Substitutions in a minibinder against a Bradyrhizobium EAL domain-containing protein

Target sequence: MRKSPSIIPAADRLDRDMHFVLEDFSTGPAWRETDEDSTDFRTLISDLLSGQYSHPIRVVALNPLEGWSRDASEDVAQELEQRVAEGFEVTEPVREFIERFTGRPIGVQLLLPLRDF

Starting binder sequence: MAKIELKKDPEDDGAAFEIKKDDGDYELIIYINKDGKARLETLDKDGKEISEDTLKNIIKLLEPIKVFLQ

This is the structural model for those sequences.
Amino acid sequence: MRKSPSIIPAADRLDRDMHFVLEDFSTGPAWRETDEDSTDFRTLISDLLSGQYSHPIRVVALNPLEGWSRDASEDVAQELEQRVAEGFEVTEPVREFIERFTGRPIGVQLLLPLRDF
Amino acid sequence: MAKIELKKDPEDDGAAFEIKKDDGDYELIIYINKDGKARLETLDKDGKEISEDTLKNIIKLLEPIKVFLQ
Repeated sequence: MRKSPSIIPAADRLDRDMHFVLEDFSTGPAWRETDEDSTDFRTLISDLLSGQYSHPIRVVALNPLEGWSRDASEDVAQELEQRVAEGFEVTEPVREFIERFTGRPIGVQLLLPLRDF
Repeated sequence: MAKIELKKDPEDDGAAFEIKKDDGDYELIIYINKDGKARLETLDKDGKEISEDTLKNIIKLLEPIKVFLQ
């Protein structure tokens, strides 16, 4: 008996807001392969906070059934910034991601640098 | 647990949306090339059909993703 090929996913598997992370691997930028049940916003935030992504550079959100995609990097960075303000620690690459997409420093506010010109 | 991947297609300057099982079998592969033509690369319609509207929506996703692969 021959194993059948994969079955096309049901529509309810495709009517979800999915999030994918572009990561800077040693071989170059590539999108991180993601478990189907770990693509939601809250799980993505948790995975970023726990260090599952070494060098995140961008986040895309999409919903296949609704037929949209967008750059979600700012939304993700704002949520991560809020979590750091609540006491979560982040890796240096995640801190740089937050700073890039919010435009605000993280962790450098202990030095309130006013420069004299 | 099935895994989902977005990719740039290196040969056609296109994009792909792939759903894979852990054993390496694909559930779905949709590629869109630089000319906007899509293709389904696996035979995973065994007794189930994805609607024409859903397929069109997935194809529309892939064009914007190409700009994020740079």

The target was an EAL domain-containing protein from Bradyrhizobium, possibly just one domain of it, and the binder had 70 residues. Every structure and binding effect described here was predicted by computation, not measured.

The binder's first strand ran along target loop residues E33 to D37 and reached target F20 and W31. Its second helix lay across the target stretch from R58 to D71, and its third strand faced R13 on a target helix. Below, target residues are marked as such, and all others are the binder's. Each mutant was compared with the parent sequence, meaning the best design up to that point.

1. L6I changed a first-strand leucine that rested against target F20, W31 and L62. With this substitution, binding was expected to increase over the parent sequence. I6 kept both aromatic partners but lost target L62, so added contacts did not explain the gain. Isoleucine branches at its beta carbon, which may have suited the strand better. L6I was carried forward.

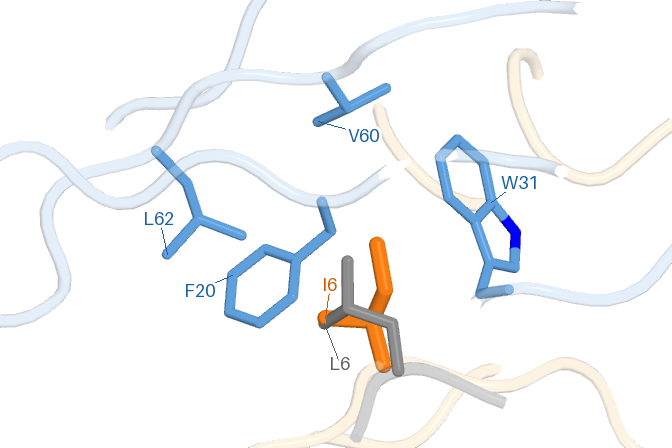
L6I beside target F20, W31, V60 and L62, with the old side chain in gray, the new one in orange and target residues in blue. In every panel, a dashed line is a polar contact in that particular model; the description keeps to bonds found in a majority of the models.

2. K7R replaced a first-strand lysine that only grazed target W31. Predicted affinity was essentially unaltered, and the parent sequence stayed. Arginine made the same marginal contact, so exchanging one long, positive side chain for another probably changed little for the target.

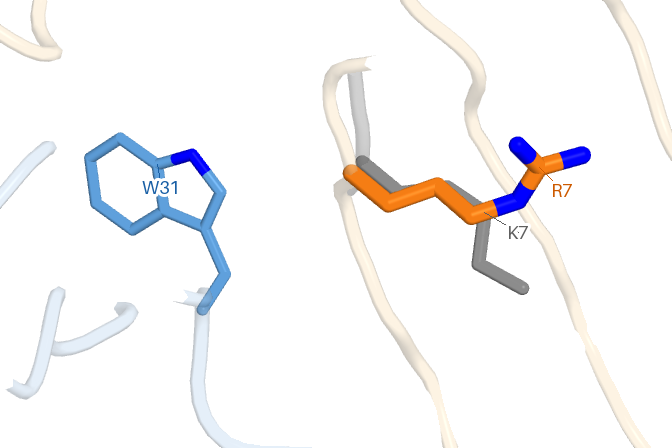
K7R with target W31.

3. D46L+N57K altered both helices. D46 had no stable target contact, while N57 hydrogen-bonded to the backbone of target L65 and lay against target L65, E66 and G67. Afterward, the binder showed a modelled gain in affinity, and both substitutions were kept. L46 reached target A10. K57 retained the hydrogen bond but packed only against target G67, with which K60 lost close contact. The new nonpolar contact at 46 was a plausible contributor, although this mutant did not separate the two changes.

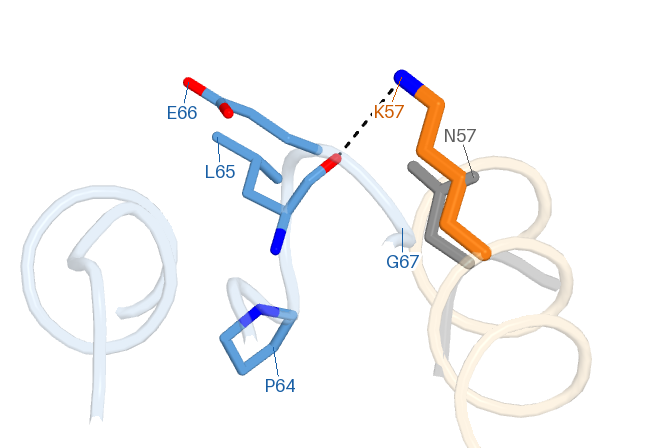
N57K with target P64, L65, E66 and G67.

4. E5V+L61I+P64F changed the first strand and second helix. E5 sat against the like-charged target E33. L61 touched target L62, P64, G67 and W68 and made a backbone hydrogen bond to target S69, which the binder's P64 just brushed. Computed binding went up, and all three entered the parent sequence. V5 still touched target E33, I61 met target L62, G67, W68 and S69, and F64 covered target V60, S69 and R70. Nearby, F17 gained target L14. Relief of charge repulsion, broader packing and removal of a helix proline could each have helped.

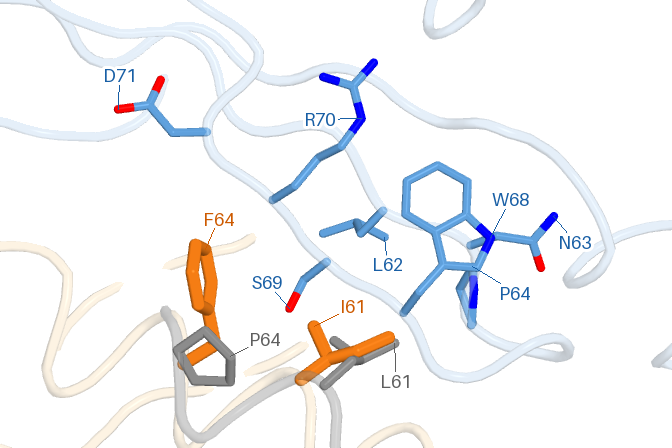
L61I+P64F with target L62, N63, P64, W68, S69, R70 and D71.

5. I6V shortened the side chain lying against target F20 and W31. The binder was now predicted to bind far less readily, so I6 stayed. V6 held no lasting contact, the binder shifted on the target, and K3 lost target T34. Since leucine and isoleucine had both reached the aromatic pair, valine was probably too short, despite sharing isoleucine's branching.

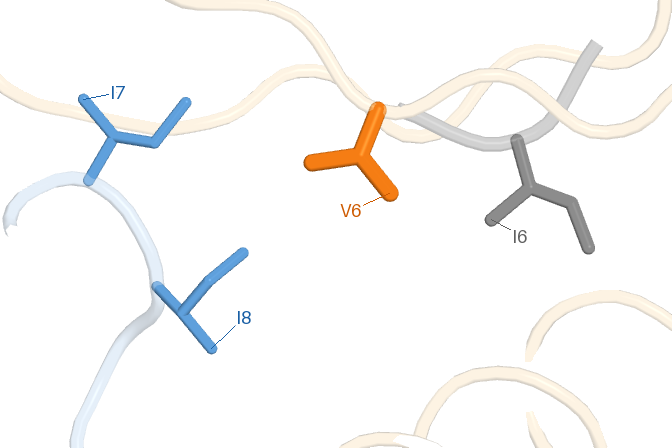
I6V with target I7 and I8, the old binder superimposed on the new pose.

6. T54W+I65V+F68Y changed the second helix, where T54 touched target L65, I65 touched target V60, and F68 lay against target W31, R58, V60 and D71. The predicted outcome was a steep decline, and none was kept. W54 added target I8 and L14 and a hydrogen bond to the backbone of target P64. V65 switched to target W31, and Y68 hydrogen-bonded to target D71. However, I50 lost target L14 and K3 lost target T34. The bulky tryptophan or shorter valine may have disturbed the fit despite the new bonds.

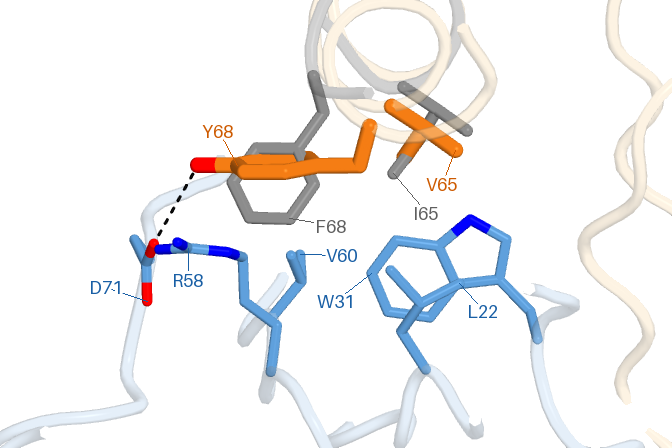
I65V+F68Y with target L22, W31, R58, V60 and D71.

7. E27R reversed the charge of a third-strand glutamate that formed a salt bridge with target R13. Binding was expected to fall far below that of the parent sequence, which was retained. R27 placed a positive charge beside the target arginine, most likely turning an attraction into a repulsion.

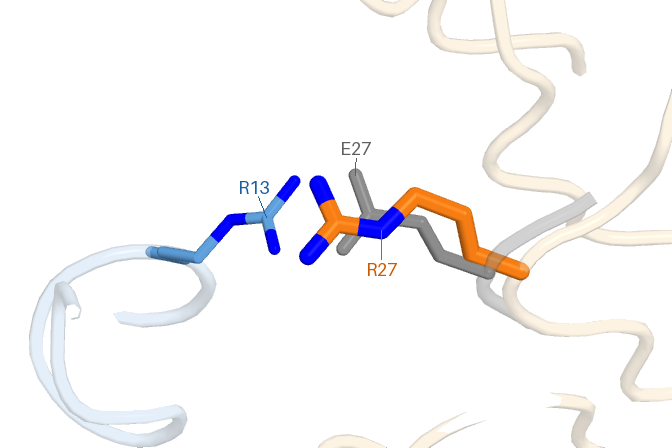
E27R with target R13.

8. K60Q neutralized a second-helix lysine in glancing contact with target G67. Modelled affinity was about the same, and K60 stayed. Glutamine remained just as peripheral, suggesting that the charge mattered little here. A new hydrogen bond from E49 to the backbone of target A10 brought no evident benefit.

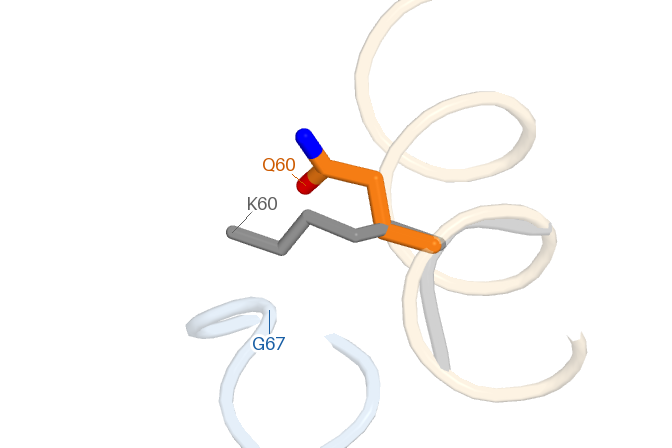
K60Q with target G67.

9. K3Y+E49D replaced K3, which touched target T34 and formed a salt bridge with target D35, and first-helix E49, which skimmed target A10. The binder showed a large predicted loss in affinity, and the mutant was dropped. Its position on the target changed, leaving Y3 without a consistent partner and D49 in a salt bridge with target R58. Losing the lysine may have freed the first strand, though either substitution could have driven the move.

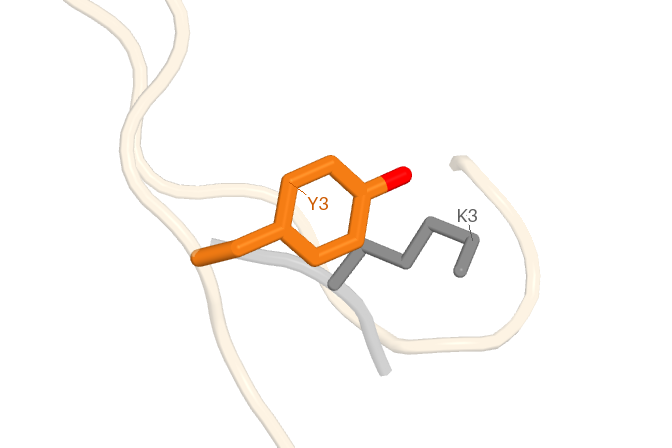
K3Y with the old binder superimposed on the new pose and no target residue near enough to draw.

10. V5H replaced the first-strand valine beside target E33. Computed binding stayed about level, and V5 remained. Histidine kept that contact, packed against target W31 and hydrogen-bonded to its backbone. The cost of taking a polar side chain out of water may have offset these additions.

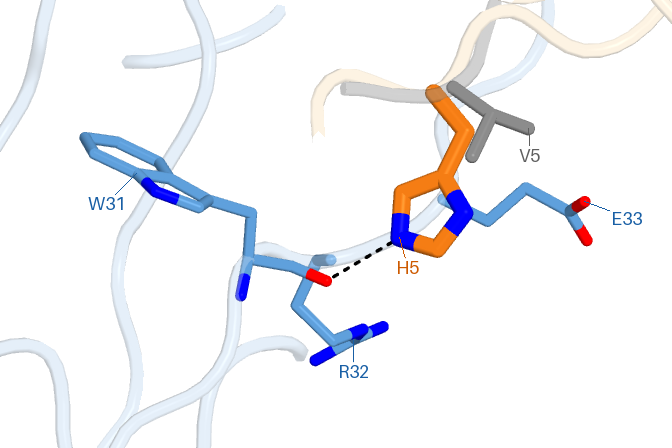
V5H with target W31, R32 and E33.

11. K7M+F68Y changed the lysine at the fringe of target W31 and the phenylalanine against target W31, R58, V60 and D71. The binder was predicted to bind much as before, and neither was adopted. M7 stayed marginal, Y68 packed only against target W31, I65 lost target V60, and I50 lost target L14. Tyrosine thus seemed tolerable, which pointed toward T54W, I65V or their combination with it as the trouble in mutant 6.

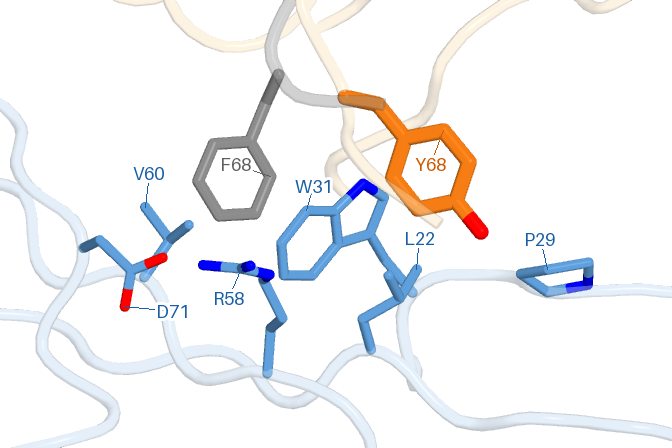
F68Y with target L22, P29, W31, R58, V60 and D71.

12. E27W put a large aromatic ring in place of the glutamate paired with target R13. The result was a sharp decline in predicted binding, and E27 stayed. The mutant could not be placed reliably on the target, so its contacts were unknown. As with E27R, loss of the salt bridge was a likely cause.

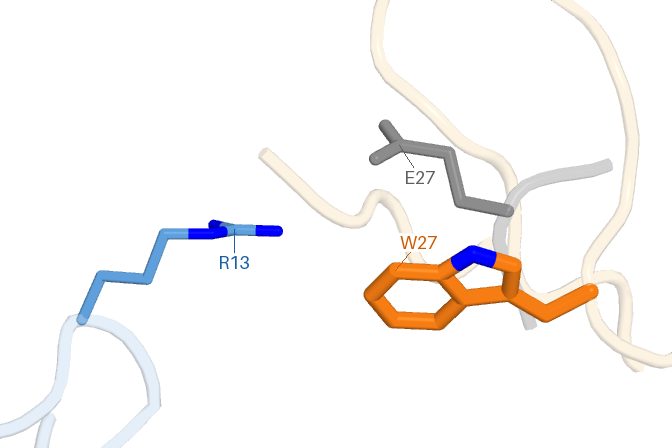
E27W with target R13.

13. E49P+F68V replaced the glutamate grazing target A10 and the ring against target W31, R58, V60 and D71. Binding was expected to decrease, and the parent sequence stood. P49 had no stable contact, V68 touched only target W31, I65 lost target V60, and L46 lost target A10. Mutant 11 had tolerated similar losses at 65 and 68, so the likelier causes were the missing aromatic ring or a proline disturbing the first helix.

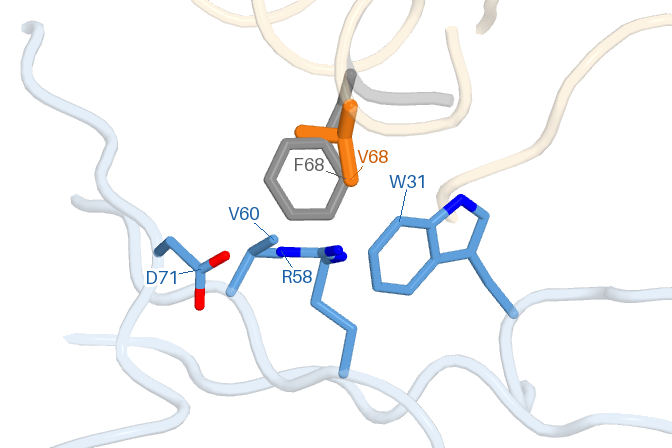
F68V with target W31, R58, V60 and D71.

14. E49I+I61F+F64L changed E49, at the edge of target A10, along with I61, against target L62, G67, W68 and S69, and F64, against target V60, S69 and R70. Predicted affinity was severely compromised, and none was kept. I49 reached target A10 and A11, but F61 traded target G67 and W68 for target V60, and L64 scarcely reached target S69. K57 also lost its hydrogen bond to target L65. Redistributing bulk along the second helix may have spoiled its fit.

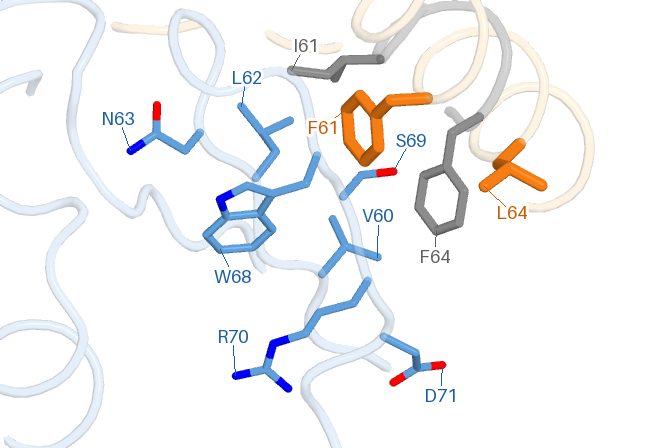
I61F+F64L with target V60, L62, N63, W68, S69, R70 and D71.

15. K3F+E27T+F64P replaced the salt-bridge partners of target D35 and R13, plus the ring covering target V60, S69 and R70. The binder showed a large modelled loss in affinity, and the mutant was set aside. F3 touched target D35 without a complementary charge, T27 hardly reached target R13, and the binder's P64 only brushed target S69. F17 also lost target L14 and P64. Any of the three substitutions could have contributed.

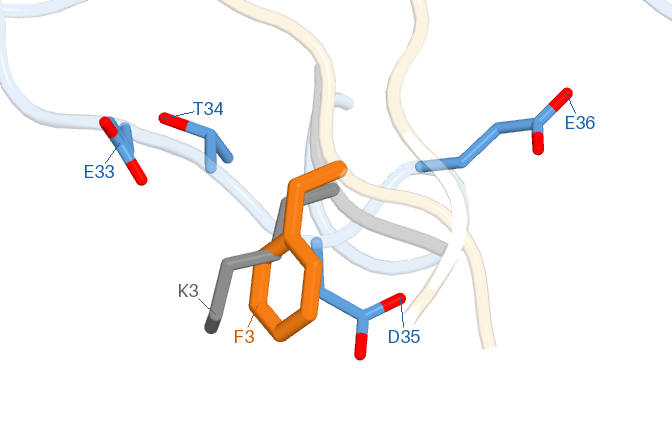
K3F with target E33, T34, D35 and E36.

16. L46R replaced the first-helix leucine resting on target A10. Computed binding went down, so L46 stayed. Arginine found no steady partner, and I50 lost target L14. Aspartate had not engaged the target from here either, suggesting that this patch suited a nonpolar side chain better than either charge.

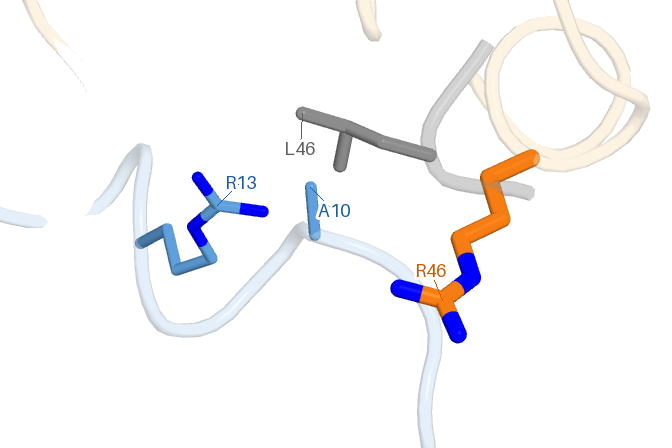
L46R with target A10 and R13.

17. E27L+I65V changed the glutamate paired with target R13 and the isoleucine against target V60. The binder was predicted to bind far less readily, and both were discarded. No dependable arrangement of the complex emerged, so contacts could not explain the result. The single substitutions at 27 suggested that losing glutamate was enough, although I65V may have added to the cost.

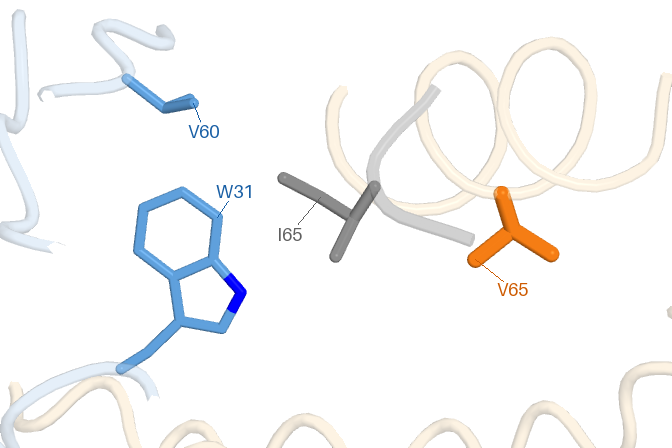
I65V with target W31 and V60, the mutant superimposed on the earlier design's pose.

18. I65L+L69E changed the second-helix isoleucine against target V60 and a loop leucine against target L22. The predicted outcome was an improvement, and both were kept. The binder's L65 and E69 had the same partners as their predecessors, so the contacts did not explain the gain. Leucine may have suited the helix better, or glutamate a partly exposed position near the chain's end.

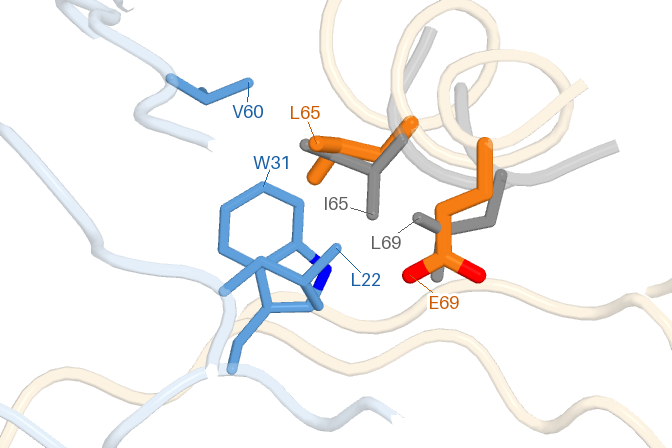
I65L+L69E with target L22, W31 and V60.

The best design overall was mutant 18, which carried E5V+L6I+D46L+N57K+L61I+P64F+I65L+L69E. It was predicted to bind far better than the starting binder, and its interface was modelled with confidence.

Final binder sequence: MAKIVIKKDPEDDGAAFEIKKDDGDYELIIYINKDGKARLETLDKLGKEISEDTLKKIIKILEFLKVFEQ

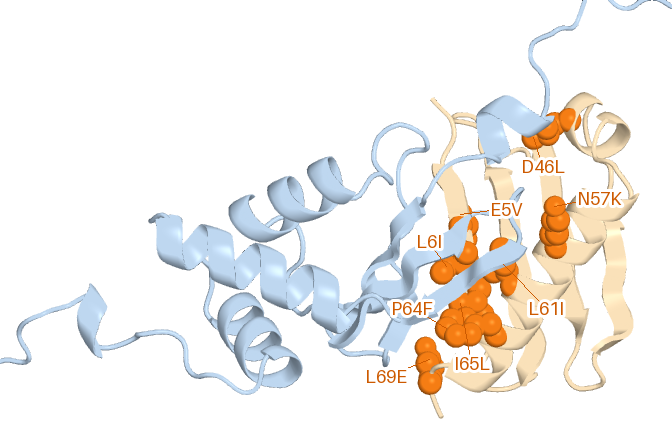
The whole final complex, with the target in pale blue, the binder in pale orange and side chains that differ from the start as orange spheres.

The predictions favored nonpolar packing flanked by complementary charges. The clearest evidence, from single substitutions, supported glutamate at 27 opposite target R13, isoleucine at 6 against target F20 and W31, and leucine at 46 against target A10. Combined substitutions also supported lysine at 3 beside target D35, between the backbone hydrogen bonds that A2 and I4 made to target E36 and T34.

Along the second helix, where these residues changed only in groups, the favored arrangement had K57 bonded to the backbone of target L65, isoleucine at 61 against target L62 and W68, phenylalanine at 64 and leucine at 65 against target V60, and an aromatic ring at 68 against target W31. Positions 7 and 60 tolerated the changes tried, and position 5 accepted valine or histidine beside target E33.

The predictions argued against shortening residue 6, placing a charge at 46, or giving up the salt bridges to target R13 and, less certainly, target D35. They also suggested caution with added bulk at 54 or 61, smaller side chains at 64, 65 or 68, and proline within either helix.